User: The target is ribosome-binding factor A from Terriglobia.

Target sequence: MIVPIAATKLPQINAVITEVVTELSPDVVHIRYDIAHDWSGDLAIFFRVLLSDEAGNSRLQDVTTKLVRRLEERLDFPEMGLFAYYNFRSVSEQAVLQEKSWA

Starting nanobody, numbered sequentially along the chain: QVQLQESGGGLVQAGGSLRLSCAASAAGFVVLPMGWYRQAPGKERAAAAAAFLAGGTMAADSVKGRFTISRDNAKNTVYLQMNSLKPEDTAVYYCAAQAVGRSSDLYWGQGTQVTVSS

Structure prediction before any mutation:
């Protein structure tokens, strides 16, 4: 059985997410992710980032820049063979939408 | 609104070089990964190279060692240096970028034609 390099890195990914969420609390509430093929067939990590309402309403650009830089600095996506995609949602937006994958 | 402007395509002999540029006009947005995709006649659009916000890069196996992507974050601009071009590199090259507040959607440029003659 052939296992993609990305699958062997899940413990590292989870550890870095925990660190980054802690460092950016309370602006970043939690991060969920999946690894799957993107629209072009390339392997990718798809982040779902839940933000506080204040971060999402008034500090979105700053929080987004900090989050993505910290993830990219600690997770070598090129080495893992992963493209990275980010989706953001505030707590209030998720309360309306109630999509399970963001819970 | 995010708008992408490509330049630098054209006709070149096999073994030659071209440098593509793509500038993102994205006031009020953080432009995340930027990259180049290409679509050869009769084929699906496929990734050629990508540059991450923090400086990491990726390239498709078919172009590794020949294509180099670089990024100027201050200008929201990516460059694709294409060396040792082959006829199979003939394609329309599209710039793409992800911007803050969009789900996994990409913003696309209009495309620039690269033609490599044998």
């Amino acid at each position: 059985m052939i296992v993609p390099i990305a699958a062997t890195k899940l413990p590292q990914i989870n550890a870095v997410i925990t660190e980054v969420v802690t460092e950016l609390s309370p602006d970043v509430v939690h991060i969920r992710y999946d690894i799957a093929h993107d629209w072009s067939g390339d392997l990718a990590i798809f982040f779902r980032v839940l933000l506080s309402d204040e971060a999402g309403n008034s500090r979105l650009q700053d929080v987004t820049t900090k989050l993505v830089r910290r993830l990219e600095e600690r997770l070598d996506f090129p080495e893992m063979g992963l493209f990275a995609y980010y989706n953001f949602r505030s707590v209030s937006e998720q309360a309306v939408l109630q999509e399970k994958s963001w819970a | 609104q995010v708008q992408l402007q490509e330049s630098g395509g054209g006709l070149v002999q096999a073994g030659g070089s071209l440098r593509l540029s793509c500038a993102a006009s994205a006031a009020g947005f953080v432009v995340l990964p930027m990259g180049w995709y290409r679509q050869a006649p009769g084929k699906e659009r496929a990734a050629a190279a990508a540059a991450f916000l923090a400086g990491g890069t990726m390239a498709a196996d078919s172009v590794k060692g020949r294509f180099t992507i670089s990024r100027d974050n201050a200008k929201n601009t990516v460059y694709l240096q294409m060396n040792s071009l082959k006829p199979e590199d003939t394609a329309v090259y599209y710039c793409a970028a992800q911007a803050v507040g969009r789900s996994s959607d990409l913003y696309w440029g209009q495309g620039t034609q690269v033609t490599v003659s044998s």

Reply: Every structure and change in binding discussed here is predicted rather than measured.

User: Would Leu53Tyr in the nanobody's CDR2 be expected to raise or lower binding?

Reply: Raise it, most likely. Leu53 lies against the target's helical Val68 and Arg69, while the longer tyrosine reaches Thr65. Both make a backbone hydrogen bond to the target's Glu72. Other contacts shift too, so the ring's contribution is uncertain. This becomes the best design so far.

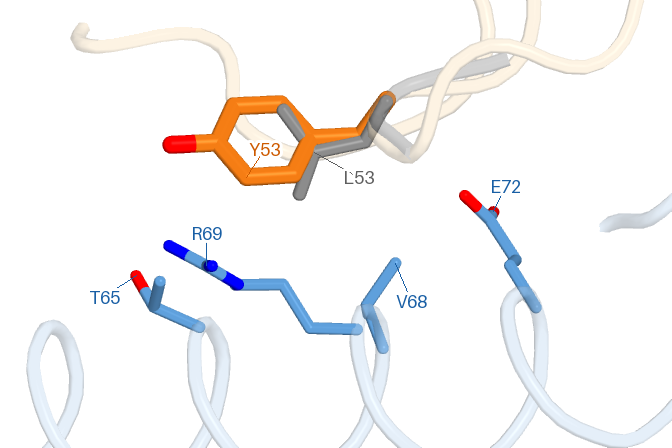
Leu53Tyr beside the target's Thr65, Val68, Arg69 and Glu72, with the old side chain gray, the new one orange and target residues blue. The close-ups each come from a single predicted structure, whose polar contacts are dashed; the text follows the consensus of the predictions, so the two can differ.

User: Rate Val100Gln with Ser104Phe, both in CDR3, as positive, negative or null for predicted affinity.

Reply: Negative, most likely. Val100 nestles against the target's Leu60, Thr64 and Phe88, where polar glutamine finds no lasting contact. Phe104 touches more of the target than serine does, including Phe46 to Arg48, but loses a backbone hydrogen bond to Asn87. Either loss could matter, and neither substitution is kept.

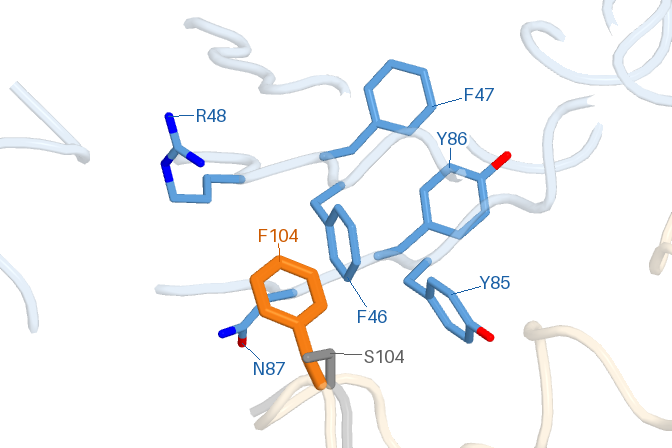
Ser104Phe with the target's Phe46 to Arg48 and Tyr85 to Asn87.

User: My colleague expects Pro33Asn with Gly56Ser to bind more poorly than the best design so far. Is that so?

Reply: No, it is predicted to bind more strongly. In CDR1, Pro33 rests on the target's Phe83 and Tyr86, whereas Asn33 hydrogen-bonds to the backbone of Ala84, which proline cannot do. In CDR2, Ser56 sits against the target's Pro78, which glycine only grazes. Either could explain the gain, and both carry forward.

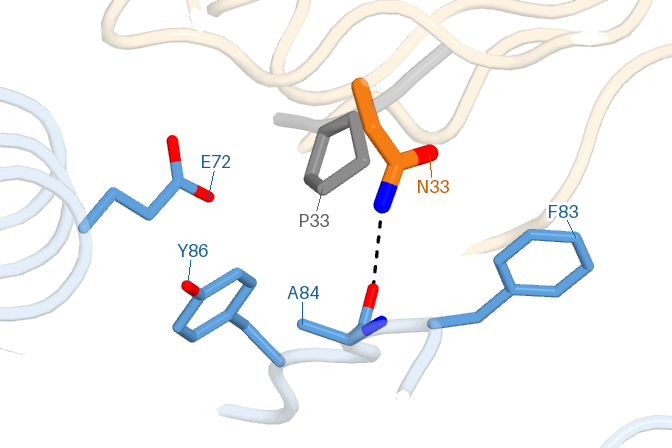
Pro33Asn near the target's Glu72, Phe83, Ala84 and Tyr86.

User: Is Met58Ala with Gln98Asn predicted to raise or lower binding?

Reply: Lower it sharply, most likely, and no reliable bound structure emerges. Met58 in CDR2 covers the target's Pro78 and Gly81 to Phe83. Gln98 in CDR3 lies along the target's Tyr85 and hydrogen-bonds to the backbone of Tyr86. Shortening both plausibly puts these partners out of reach, so the pair is dropped.

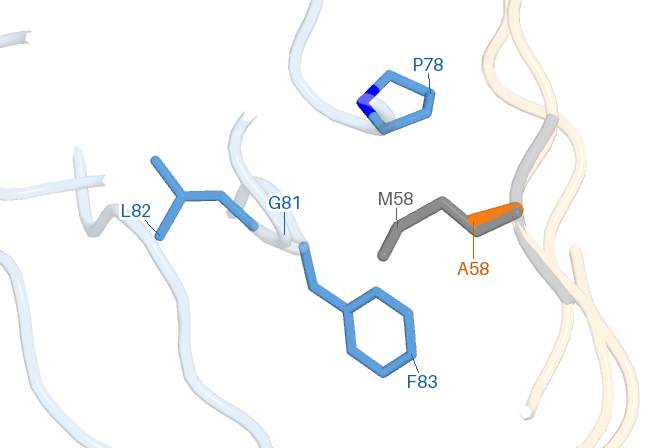
Met58Ala overlaid on the earlier pose, with the target's Pro78, Gly81, Leu82 and Phe83.

User: How would you rate the reversion Tyr53Leu for predicted affinity?

Reply: Null, most likely. Tyr53 now spans the target's Thr65, Val68 and Arg69. Leucine gives up Thr65 but retains the other two and the backbone bond to Glu72, which suggests that reaching Thr65 is dispensable in this design. Tyrosine stays.

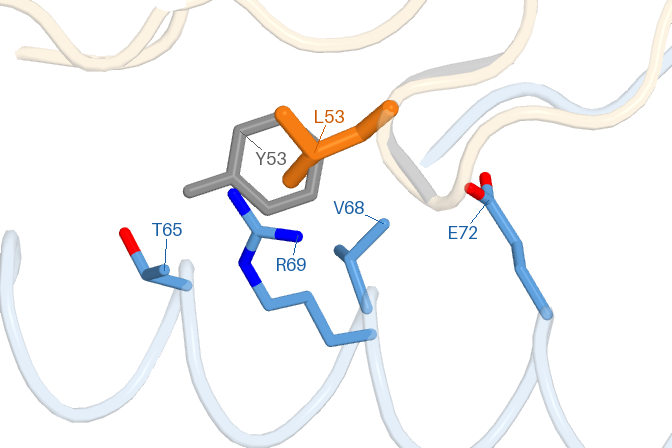
Tyr53Leu beside the target's Thr65, Val68, Arg69 and Glu72.

User: Is my colleague right that combining Phe29Tyr, Tyr53Ala, Thr57Asp and Leu106Ile is expected to weaken binding?

Reply: Yes, the predicted loss is large. Ala53 makes backbone hydrogen bonds but no longer covers the target's helix. In CDR3, Ile106 loses leucine's hold on the target's Trp39, and framework Arg45 also loses touch with it. Positions 29 and 57 remain peripheral. Lost packing is a plausible cause, though no single substitution can be blamed, and all are discarded.

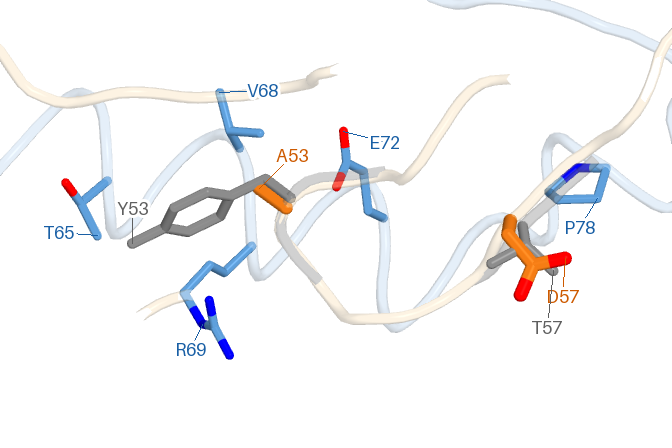
Tyr53Ala and Thr57Asp with the target's Thr65, Val68, Arg69, Glu72 and Pro78.

User: Would Val30Pro, Thr57Ile, Met58Leu and Ser104Tyr together be expected to raise or lower binding?

Reply: Neither; they would likely leave it about the same. Tyr104 spreads over the target's strands and hydrogen-bonds to the backbone of Phe47, replacing serine's bond to Tyr86. However, Pro30 loses the target's Thr64, Leu58 loses Gly81 and Leu82, and Ile57 stays marginal. Gains and losses may cancel, and the set is not adopted.

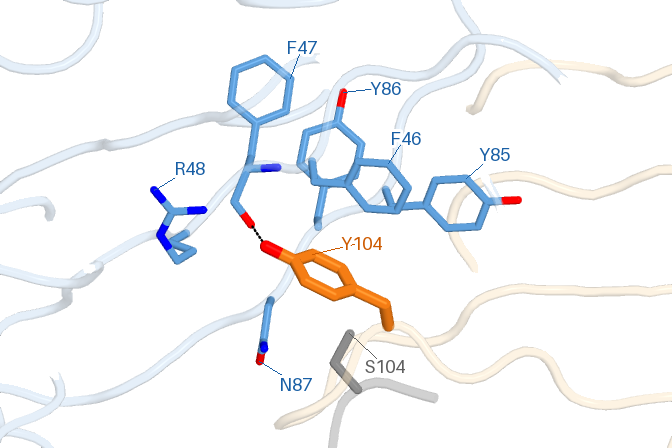
Ser104Tyr, with the old binder overlaid on the new pose, near the target's Phe46 to Arg48 and Tyr85 to Asn87.

User: Rate Val30Tyr, Leu32Ala, Ala54Glu and Ser104Val together.

Reply: Strongly negative, most likely, with no dependable model of the complex. In CDR1, Val30 lies on the target's Gln61, Thr64 and Thr65, and Leu32 on Thr64, Val68 and Tyr86. Tyrosine may crowd the first site and alanine underfill the second. Glu54 would put a like charge beside the target's Glu72, and Val104 lacks serine's hydroxyl. These possibilities cannot be separated, and none of the substitutions is kept.

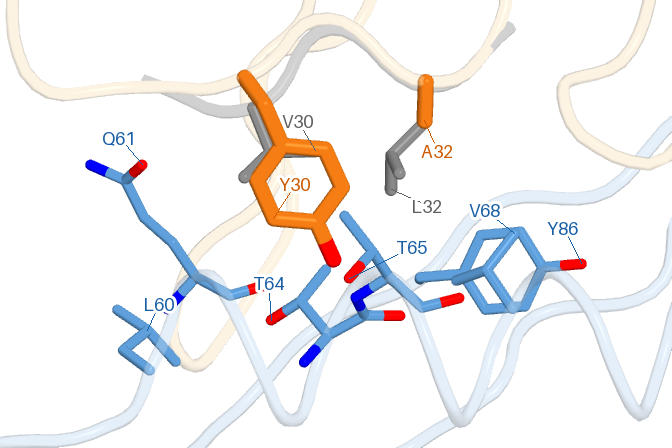
Val30Tyr and Leu32Ala overlaid on the earlier pose, with the target's Leu60, Gln61, Thr64, Thr65, Val68 and Tyr86.

User: My colleague expects Leu32Lys to bind more poorly than the best design so far. Do you agree?

Reply: Yes, predicted binding falls steeply, and the nanobody cannot be placed with confidence. Leu32 bridges the target's helix at Val68 and its strand at Tyr86. A charge is probably costly in this largely nonpolar spot, so leucine remains.

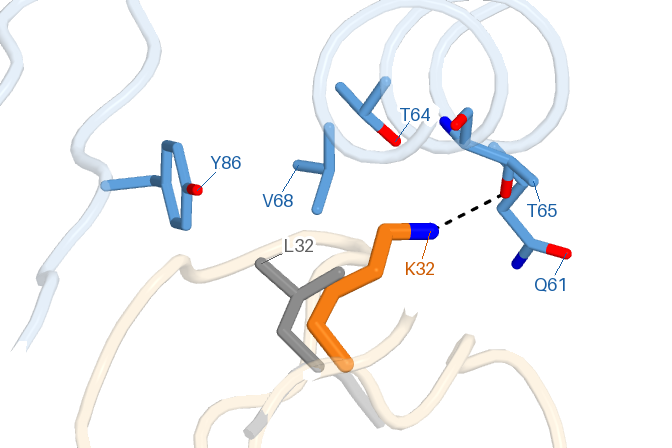
Leu32Lys with the target's Gln61, Thr64, Thr65, Val68 and Tyr86.

User: Would Tyr53Trp be expected to raise or lower binding?

Reply: Lower it greatly, most likely, leaving the binding mode uncertain. Tyrosine and leucine both lie against the target's Val68 and Arg69. The broader indole may be harder to accommodate there, though no trustworthy structure confirms that. Tyr53 is retained.

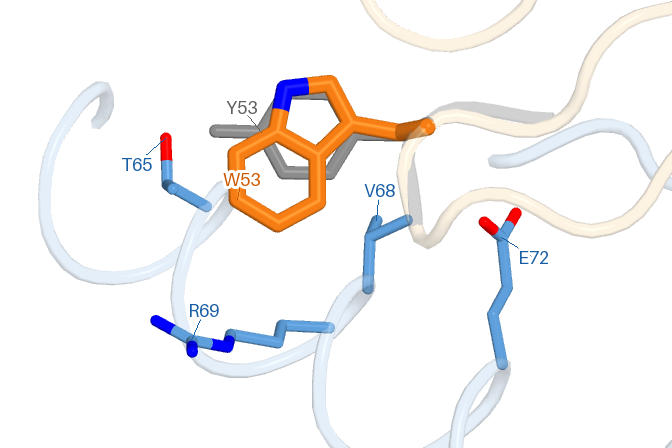
Tyr53Trp beside the target's Thr65, Val68, Arg69 and Glu72.

User: Is Leu32Phe positive, negative or null for predicted affinity?

Reply: Very negative, most likely, with no convincing bound arrangement. Phenylalanine is hydrophobic like leucine, so the space among the target's Thr64, Val68 and Tyr86 seems to select for shape as well. Leu32 stays.

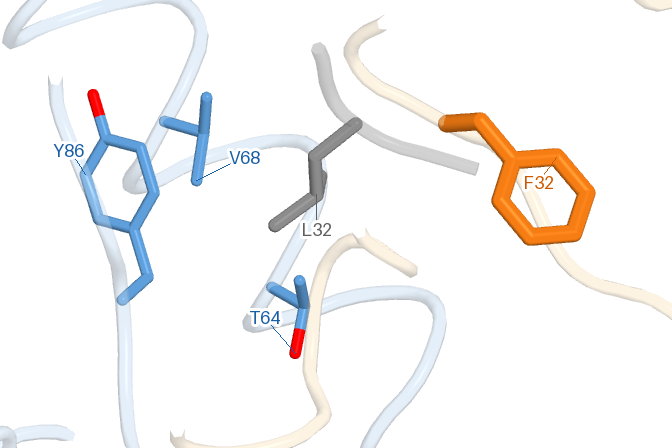
Leu32Phe overlaid on the earlier pose, with the target's Thr64, Val68 and Tyr86.

User: And is my colleague correct that Leu32Tyr is predicted to bind more poorly?

Reply: Yes, much more poorly in the prediction, again without a reliable complex. Tyrosine brings the same rigid ring plus a hydroxyl to the site between the target's Val68 and Tyr86. The compact, branched leucine apparently fits better and is kept.

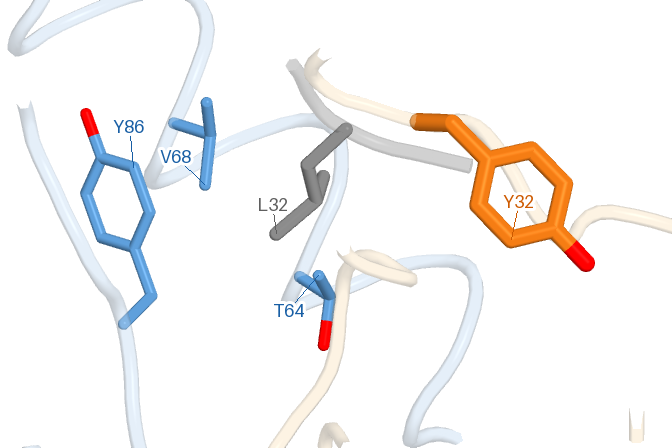
Leu32Tyr overlaid on the earlier pose, with the target's Thr64, Val68 and Tyr86.

User: Is Phe52Asn in CDR2 predicted to raise or lower binding?

Reply: Lower it considerably, most likely. Phe52 contacts the target's Glu72, Phe77, Pro78, Phe83 and Ala84, a mostly hydrophobic patch. The small, polar asparagine touches only Glu72, so uncovering that patch probably explains the drop. Phenylalanine remains.

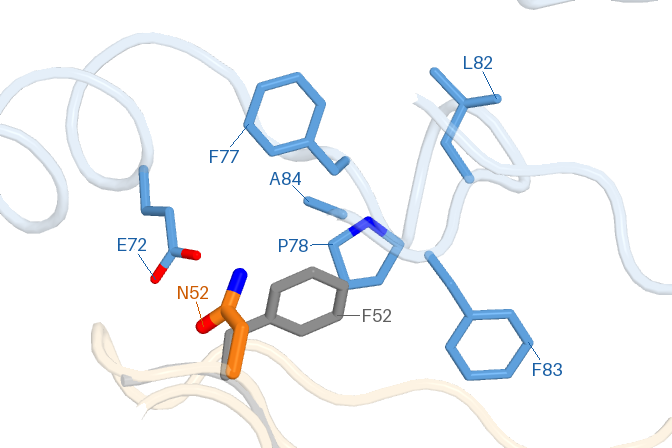
Phe52Asn with the target's Glu72, Phe77, Pro78, Leu82, Phe83 and Ala84.

User: Rate the combination of Phe29Thr, Met58Trp, Gly101Pro and Ser104Ala.

Reply: Positive, most likely. Gly101 only brushes the target's Leu60, whereas Pro101 forms a backbone-to-backbone hydrogen bond with Phe88. The nanobody's Ser103 gains another with the target's Tyr86, so proline may steady CDR3 along that strand. Ala104 trades serine's hydrogen bond for contact with the target's Tyr85. Trp58 covers the target's Pro78 and Phe83 but not Gly81 or Leu82, and Thr29 stays peripheral. The credit belongs to the set, which becomes the best design so far.

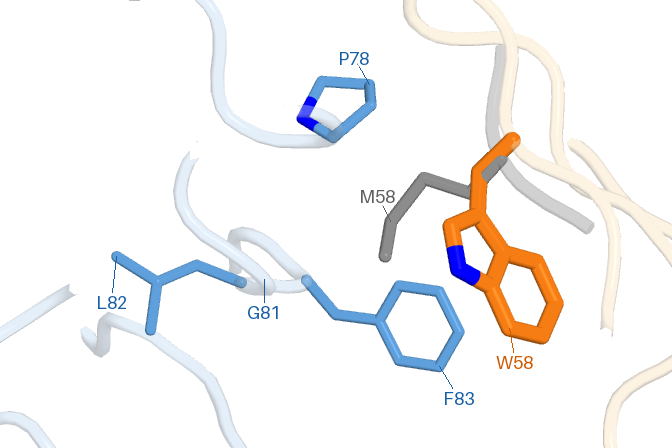
Met58Trp with the target's Pro78, Gly81, Leu82 and Phe83.

User: My colleague expects Ala54Lys with Pro101Leu to bind more poorly than that design. What is your view?

Reply: Your colleague matches the prediction, which shows a large loss and no well-defined complex. Ala54 sits close against the target's Arg69 and Glu72, where lysine could be crowded or repelled by the arginine. Leu101 would remove proline's restraint beside the target's Phe88. Either may be responsible, and both are set aside.

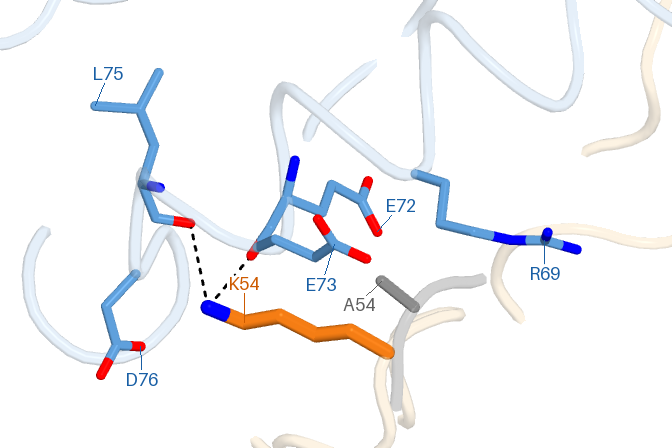
Ala54Lys near the target's Arg69, Glu72, Glu73, Leu75 and Asp76.

User: Would Val100Thr be expected to raise or lower binding?

Reply: Neither; it would likely be comparable. Threonine has valine's branched shape and still meets the target's Thr64 and Phe88, losing only Leu60. Some polarity seems tolerable when the shape is preserved. Val100 stays.

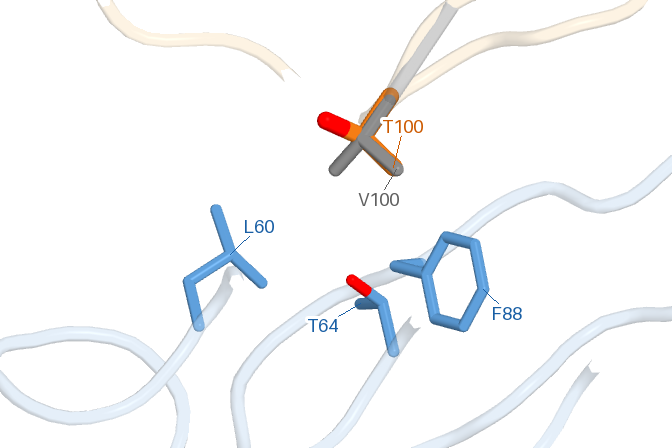
Val100Thr with the target's Leu60, Thr64 and Phe88.

User: How do Tyr53Trp, Pro101Ala, Ser103Asp and Leu106Pro rate together?

Reply: Strongly negative, most likely. Ala101 and Asp103 lose the hydrogen bonds to the target's Phe88 and Tyr86, and Pro106 hardly reaches Trp39. New bonds from the nanobody's Gln98 and Ala104 apparently do not compensate. Trp53 keeps tyrosine's contacts here, which leaves its poor showing as a single substitution unexplained, and it may contribute to this loss too. None is carried forward.

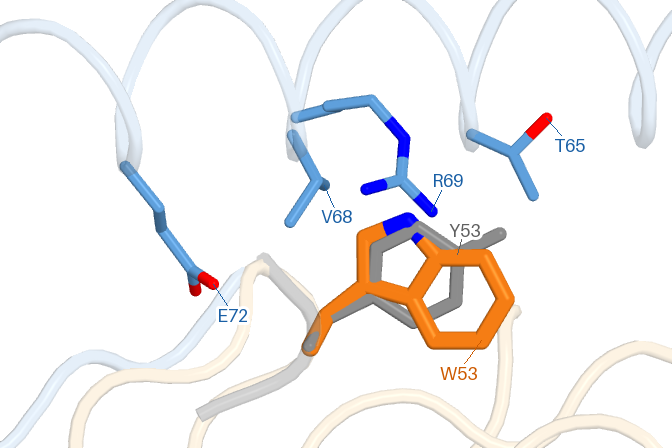
Tyr53Trp with the target's Thr65, Val68, Arg69 and Glu72.

User: Is Tyr53Ser expected to bind more poorly, as my colleague suspects?

Reply: Yes, it is predicted to bind far more weakly, with no credible bound structure. Serine could still offer its backbone to the target's Glu72, but is probably too small and polar to cover Val68 and Arg69. Tyr53 stays.

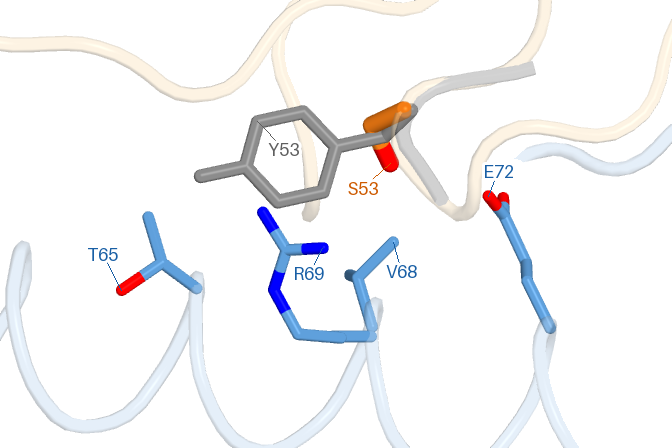
Tyr53Ser overlaid on the earlier pose, with the target's Thr65, Val68, Arg69 and Glu72.

User: Which design is best overall, and what does this target want from a binder?

Reply: The best carries Phe29Thr, Pro33Asn, Leu53Tyr, Gly56Ser, Met58Trp, Gly101Pro and Ser104Ala. It is predicted to bind far better than the starting nanobody, with a confidently modelled interface.

Its sequence is: QVQLQESGGGLVQAGGSLRLSCAASAAGTVVLNMGWYRQAPGKERAAAAAAFYAGSTWAADSVKGRFTISRDNAKNTVYLQMNSLKPEDTAVYYCAAQAVPRSADLYWGQGTQVTVSS

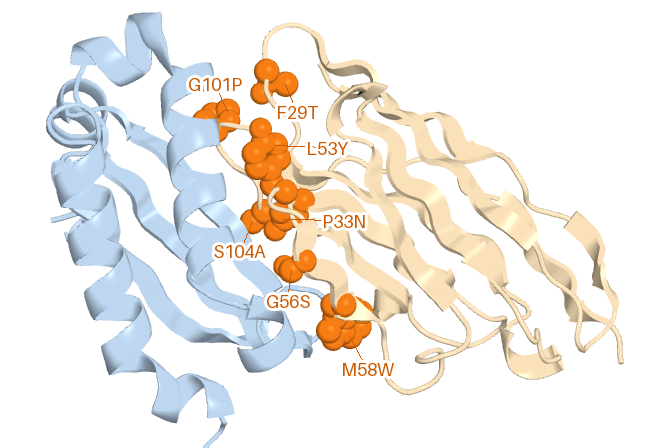
The final complex, with the target pale blue, the binder pale orange and side chains that differ from the start as orange spheres.

The predictions favor nonpolar side chains of the right size on the target's helix and neighboring strand. Single substitutions give the clearest evidence: leucine at binder position 32 between the target's Val68 and Tyr86, phenylalanine at 52 over Phe77, Pro78 and Phe83, and tyrosine or leucine at 53 against Val68 and Arg69. Position 100 accepts valine or threonine beside the target's Phe88.

Combined substitutions suggest, less firmly, a sizeable hydrophobic residue at 58, alanine at 54, and Leu106 joining the framework around the target's Trp39. They also favor hydrogen bonds to the target's strand backbone, with Asn33 and Gln98 reaching Ala84, Ser103 pairing with Tyr86 and Pro101 with Phe88.

The predictions disfavor lysine or aromatic rings at 32, a small polar residue at 52 or 53, and tryptophan at 53. Charged residues at 54 are suspect, though they appear only alongside other substitutions.